Tuning a minibinder against a pre-crRNA processing endonuclease

The site on this Eubacteriales pre-crRNA processing endonuclease mixes aliphatic, aromatic and charged side chains across strands and loops. A binder has to cover the greasy ones without stranding charges away from water. Nothing here was measured: every structure and outcome is a computed prediction.

Target sequence: MEGVSSVPKEVVVDVFGNFACFTKPYAKVERVSYDVPTPSACRGILEAIYCKPVEFYYQIKRIEVMKPVRYFSMKRNEVYQKSADANPIVVDEKRTQRNTVYLRDVYYRIHADIVKFPTCDSRVTEASLQAQFNRRINNGKCFHQPFFGMKECMAFFSPPDENVHPIKESRNLGIMLYDNFDIRTIVPLNTKTHEGKICRTFFDAVMQNGTIVVPEYDSGEVWKIDVQSVV

Starting binder, 89 residues: SEPERLVKAVMKLYVLYVEGRYAKGENGEDEDLKLATRLAEKAREAKEYVRRGDYGKVDVDELREAIRTLRRLASKYVSDDEIDAVLNQ

Predicted structure:
Amino acid sequence: MEGVSSVPKEVVVDVFGNFACFTKPYAKVERVSYDVPTPSACRGILEAIYCKPVEFYYQIKRIEVMKPVRYFSMKRNEVYQKSADANPIVVDEKRTQRNTVYLRDVYYRIHADIVKFPTCDSRVTEASLQAQFNRRINNGKCFHQPFFGMKECMAFFSPPDENVHPIKESRNLGIMLYDNFDIRTIVPLNTKTHEGKICRTFFDAVMQNGTIVVPEYDSGEVWKIDVQSVV
Amino acid sequence: SEPERLVKAVMKLYVLYVEGRYAKGENGEDEDLKLATRLAEKAREAKEYVRRGDYGKVDVDELREAIRTLRRLASKYVSDDEIDAVLNQ
């Protein structure tokens, strides 16, 4: 019957790891993580598990934070002077400190809808795509190792654990990156860049009892803020 | 509606300012960042009134002043032409 196919199919996955860095898009000097995953980072994780780049895209719906937000900071000193014959004051003035603020001991639950592209073969159903995603997470299969923002921040995954619940914390997260790309367009998996397709969008994020509700990409709650020259 | 438009303008300008700071490596807190954050909080409060339909509780003049202030702050990092382009979306 025709009306049955109008409801998008949801996928849910638990993701966890030791570190995360959801890098702010314009930061060039220091890497500073958002407090929680961006919808963009969540999409990247799901695509690493299962992606049919001409069939469907993910619309992130909800992100649940399952462990407290905790930070880890690492200084990177490129120069260290131990010799007494050096000019200590000059060395200190020339020392470059780059801080990377990571999140540590992270665990999230990602909820997303599978949305078929208009060009998708009409015989492919959201239900069949959902079933394949679920088979992959049940068997620990992924196309590439998922990561939390930076490739060094490995993301492990499992089916949702019903005994793990969101934290009780609520906070205004402020304006966050939604995505660097138009999620409704086909992006080749084998390219290193999305040249000519960068389309930065942002949204006003709120966490309520560990849960971030992600607006639909096409809603008025997702704002295009894309500038060529900052500074 | 005008209140919705003004709230969006404040929030967009706040993002341009904050992201401009990050682009220059200015990750610390100073009085300008505290001011910008407070203005964004006021816009968030107005957004909640709009969501509930309480338009009479929205201080439109306060939002307009926030826009002027945040535009001045963001212009340190982003050209006026690009600010206009973002606000006219």

Initially, the binder's first helix laid M11, K12, V15 and L16 across a patch formed by target I175, F202, W223 and I225, while its second helix formed salt bridges to target D204 and E221. Swaps were always made in the binder, on the current lead, beginning with this design.

Round 1. The M11E/K24L variant's affinity was estimated to be far below the current lead's. Binder M11 had rested against target I175 and W223, while binder K24, further along helix 1, only grazed target V29 and V231. The variant could not be placed reliably, plausibly because burying a carboxylate is costly.

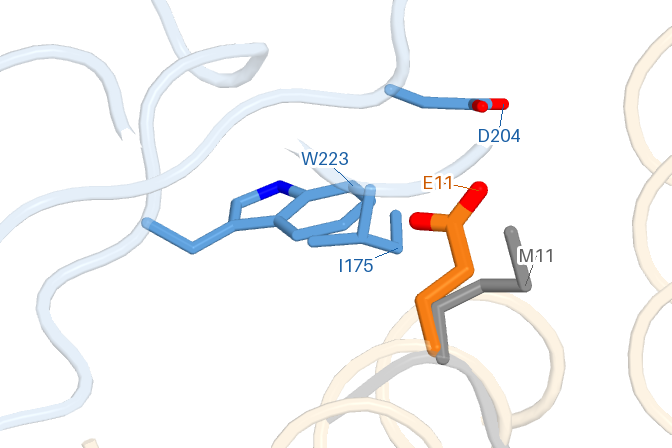
M11E overlaid on the earlier pose near target I175, D204 and W223, with the old side chain gray, the new orange and target residues blue. Here and below, any dashes link polar atoms that lie close in one sampled model; the discussion ignores those that don't recur across predictions.

Round 2. With V15K/K24L, recognition of the target was predicted to deteriorate sharply. Binder V15 had nestled among target I175, F202 and I225, which offer lysine's charge little compensation. No dependable binding mode emerged to test that explanation.

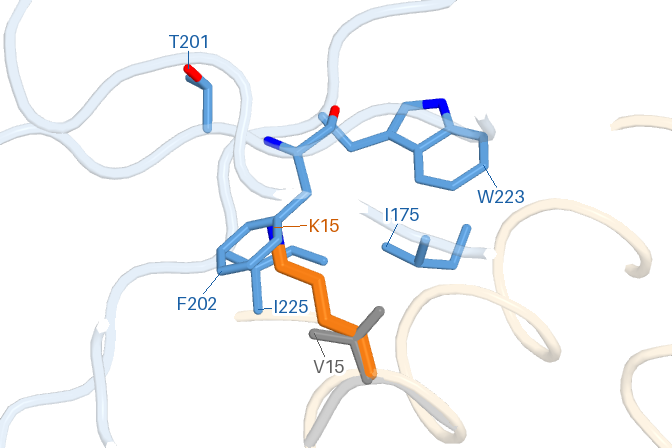
V15K overlaid on the earlier pose near target I175, F202 and I225.

Round 3. For M11R/L33D, the computed call was much weaker binding. Arginine brought charge to methionine's nonpolar seat, and the docking became uncertain. Binder L33 had no stable target contact, though aspartate could have destabilized helix 2, where it sat.

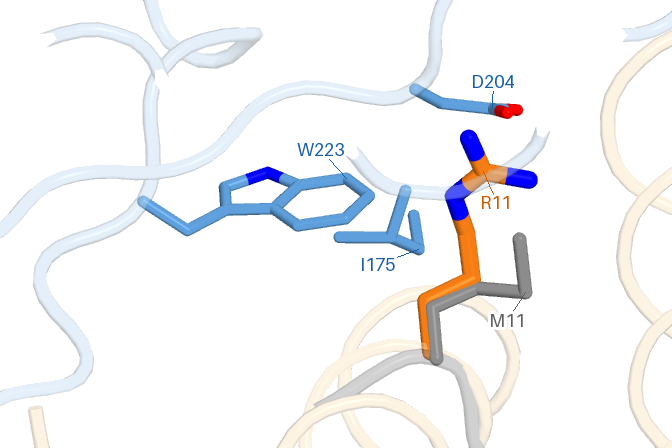
M11R overlaid on the earlier pose near target I175, D204 and W223.

Round 4. M11Y/A23M greatly weakened modelled binding. Both swaps enlarged helix 1 residues already touching the target, M11 at target I175 and W223, and A23 at target V230. Crowding was a possible cause, but there was no trustworthy complex to inspect.

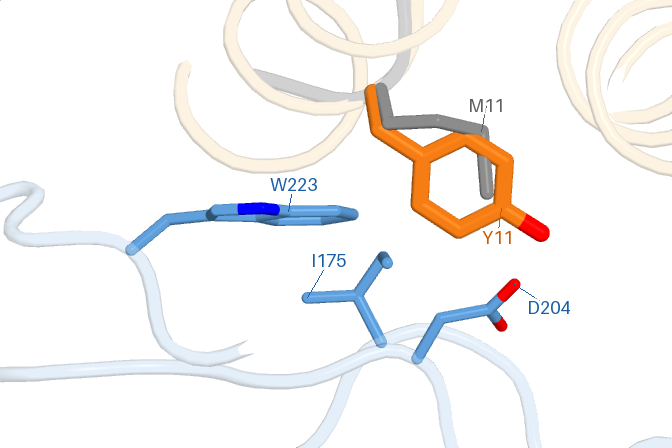
M11Y overlaid on the earlier pose near target I175, D204 and W223.

Round 5. Consider K8R/M11R, which was expected to worsen binding severely. Binder K8 had hydrogen-bonded to the backbone of target G220, and the variant found no settled position. A second collapse involving M11R cast suspicion on that swap without isolating it.

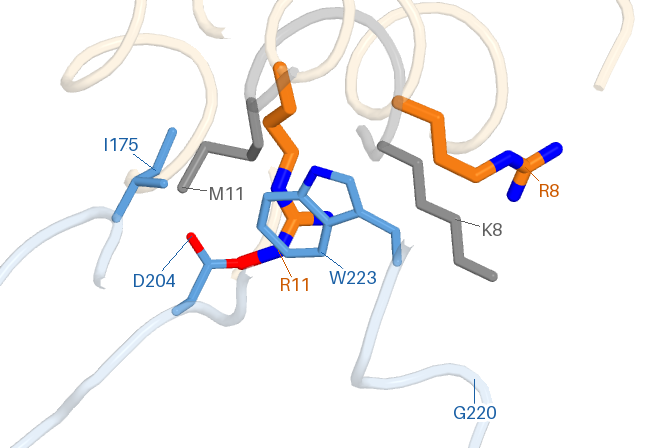
K8R/M11R with target I175, D204, G220 and W223.

Round 6. The affinity of A23D/K24L was estimated to be far lower than the current lead's. Binder A23 had offered a methyl group to target V230, a neighbor that aspartate would probably suit poorly. The variant's placement was too uncertain to confirm this.

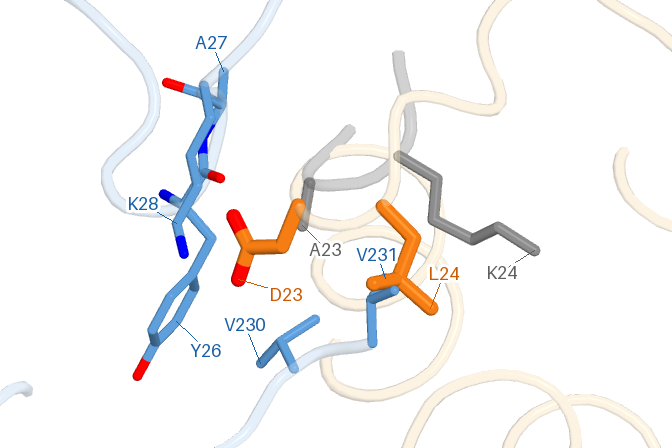
A23D/K24L overlaid on the earlier pose near target Y26, V230 and V231.

Round 7. With E19R/K47N, predicted recognition deteriorated badly. Binder E19 had leaned on target Y26, and binder K47 had paired with target D204 and E221. Reversing one charge and removing the other left no credible pose, and either could have been responsible.

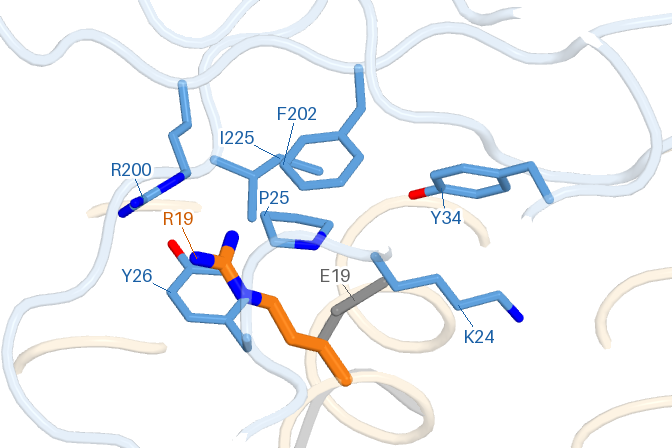
E19R overlaid on the earlier pose near target K24, Y26 and R200.

Round 8. For E19S/V50L, the computed call was improved binding, and both swaps entered the current lead. In helix 1, S19 touched target V227 where glutamate had touched target Y26; position 50 in helix 2 had no lasting contact either way. Binder K8 gained a salt bridge to target E221, while binder K12 and Y22 let go of target I225 and K24, respectively. A small neutral residue may have seated the helix better, though L50 could have helped internally.

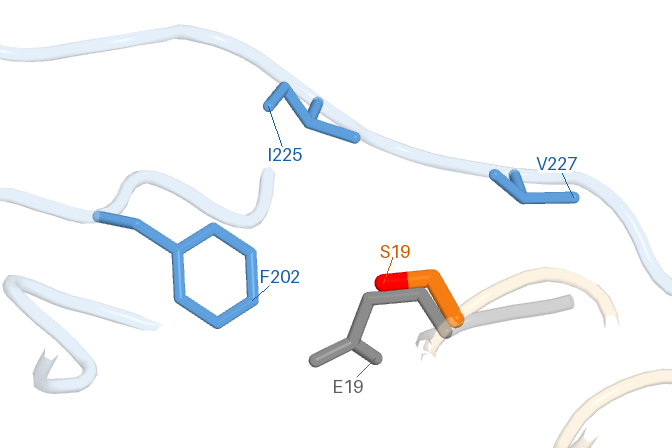
E19S, with the old binder overlaid on the new pose, near target F202, I225 and V227.

Round 9. G20V/Q89I sharply weakened predicted binding. Binder G20 had skimmed target V227, and the terminal Q89 had lain against target K224, hydrogen-bonding to its backbone. Valine needs more room and isoleucine has no polar side chain, so either might explain why no reliable complex formed.

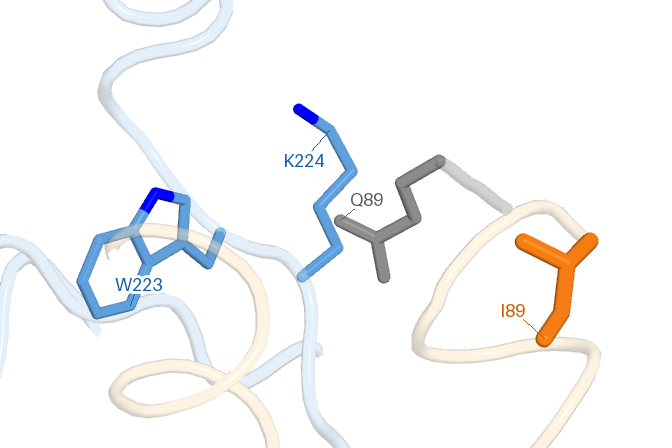
Q89I overlaid on the earlier pose near target W223 and K224.

Round 10. Next came V15K/S19E, which was expected to bind far worse. The swaps disturbed the binder's contacts with target I175, F202, I225 and V227, leaving its position unresolved. Since the starting design had docked with E19, charge at position 15 was the likelier problem.

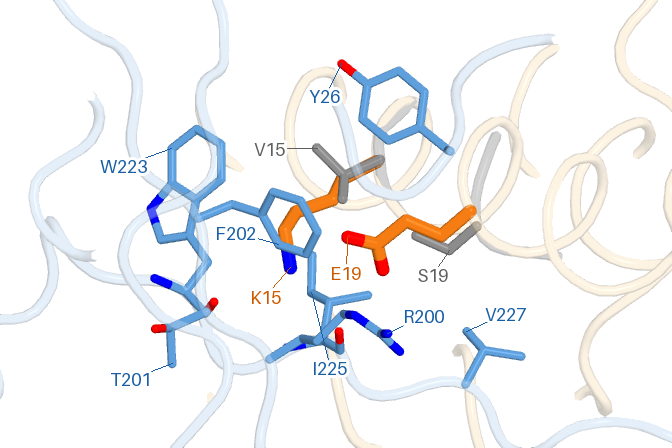
V15K/S19E overlaid on the earlier pose near target Y26, F202, I225 and V227.

Round 11. The G20F/Y22R variant's estimated affinity fell far below the current lead's. Binder Y22 had rested on target Y26, and binder G20 lay close to target V227. Removing one ring and adding another may have spoiled the fit against these loops, but no convincing arrangement emerged.

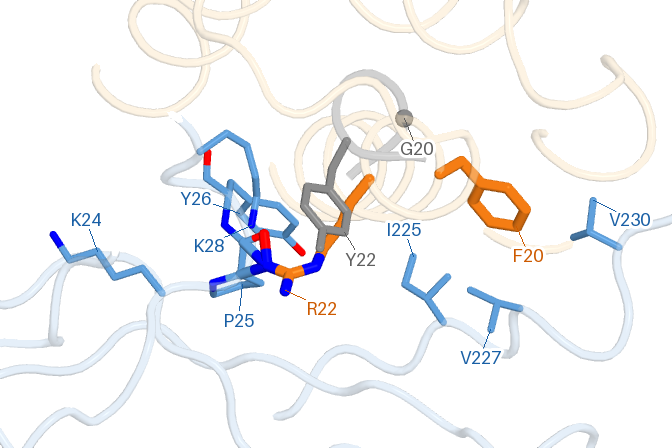
G20F/Y22R with target Y26, K28, V227 and V230.

Round 12. With T37E/A40I, recognition was predicted to improve greatly, and both helix 2 swaps joined the current lead. I40 reached target I175, which alanine had not, and binder K47 gained contact with target N172. Position 37 made no consistent contact before or after. Extra nonpolar coverage of I175 was the natural explanation, although glutamate also favors helices more than threonine does.

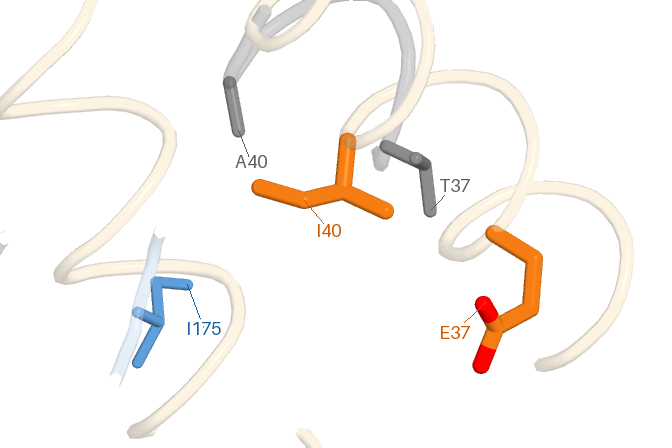
T37E/A40I with target I175.

Round 13. For L16W/K47S, the computed call was weaker binding. W16 kept leucine's contact with target I225 and added V227. S47 hydrogen-bonded to target N172 but gave up the salt bridge to D204, which binder K8 took over. Binder K8, S19 and N27 lost their hold on target W223, V227 and K28, respectively, so the gains apparently did not cover the losses.

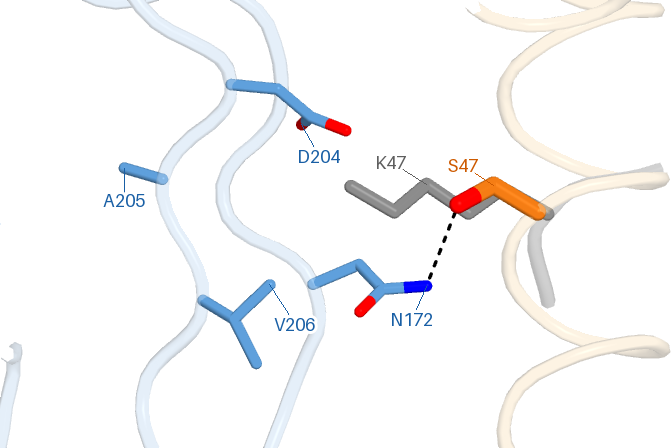
K47S with target N172, D204, A205 and V206.

Round 14. K8D/K47R weakened modelled binding drastically. The binder's lysines had paired with target E221 and D204, and K8 had also touched target W223. Arginine preserved charge, so repulsion between D8 and the target's acids seemed the likelier cause, though the variant had no clear placement.

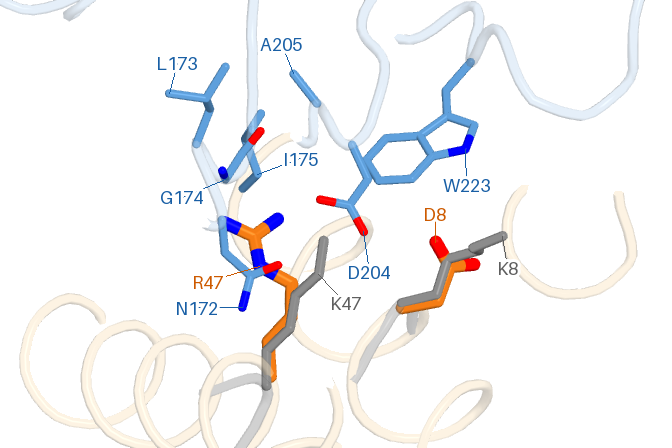
K8D/K47R overlaid on the earlier pose near target N172, D204 and W223.

Round 15. Take M11F/K47Q, which was expected to worsen binding greatly. F11 still met target I175 and W223 but no longer D204, while Q47 lost target N172 and D204 and merely brushed W223. The binder shifted: its R44 picked up target D204 and its L16 reached V227, but its V18, S19 and N27 lost contacts. The rigid ring, the missing charge or both may have displaced it.

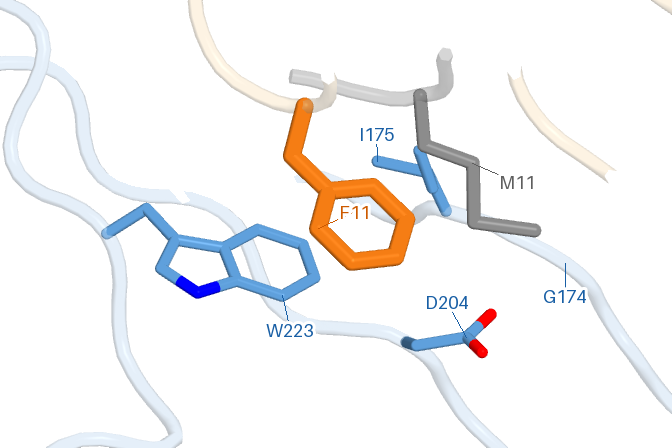
M11F with target G174, I175, D204 and W223.

Round 16. The affinity of K24L/E62D was estimated to be far below the current lead's. Binder position 24 stayed marginal, grazing target V230 but no longer V231, and position 62 in helix 3 had no persistent contact. Binder I40 lost target I175, but the local contacts did not explain so large a drop.

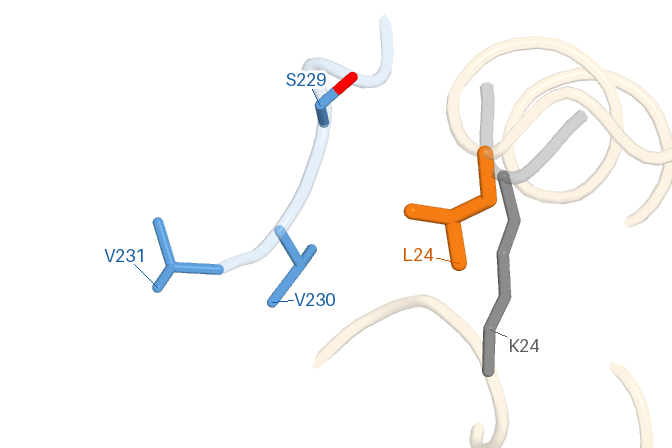
K24L with target S229, V230 and V231.

Round 17. With L16F/Q89R, predicted recognition deteriorated steeply. F16 still touched target I225, but R89 lost glutamine's grip on target K224. Binder K8, I40 and V86 also came away from target W223, I175 and I225, respectively. Extra bulk or a released tail may have loosened the wider interface.

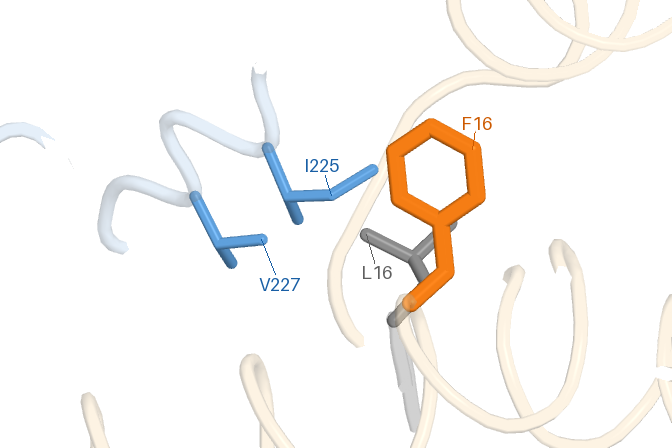
L16F with target I225 and V227.

The best design overall carried E19S/T37E/A40I/V50L. It was predicted to bind far better than the start, with a confidently modelled interface.

Final sequence: SEPERLVKAVMKLYVLYVSGRYAKGENGEDEDLKLAERLIEKAREAKEYLRRGDYGKVDVDELREAIRTLRRLASKYVSDDEIDAVLNQ

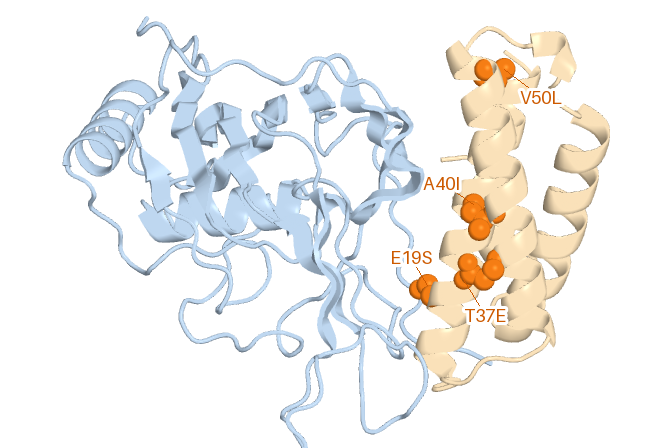
The final complex, with the target pale blue, the binder pale orange and side chains that differ from the start as orange spheres.

For this target, the predictions favor moderately sized nonpolar side chains over its I175, F202, W223 and I225 patch: binder M11, V15 and L16, flanked by I40, V86 and the long chain of K12. Around these, they favor binder lysines at 8 and 47 for target E221 and D204, and glutamine at 89 for the target K224 backbone. A small polar residue suits position 19, where the final serine touched target V227 and hydrogen-bonded to target Y26, a ring also met by binder V18 and Y22.

They disfavor charge at binder positions 11, 15 and 23, aromatic rings at 11 and 16, bulk at 20 and 23, and loss of the lysines at 8, 24 and 47. Because every swap came paired with another, each of these preferences remains an inference.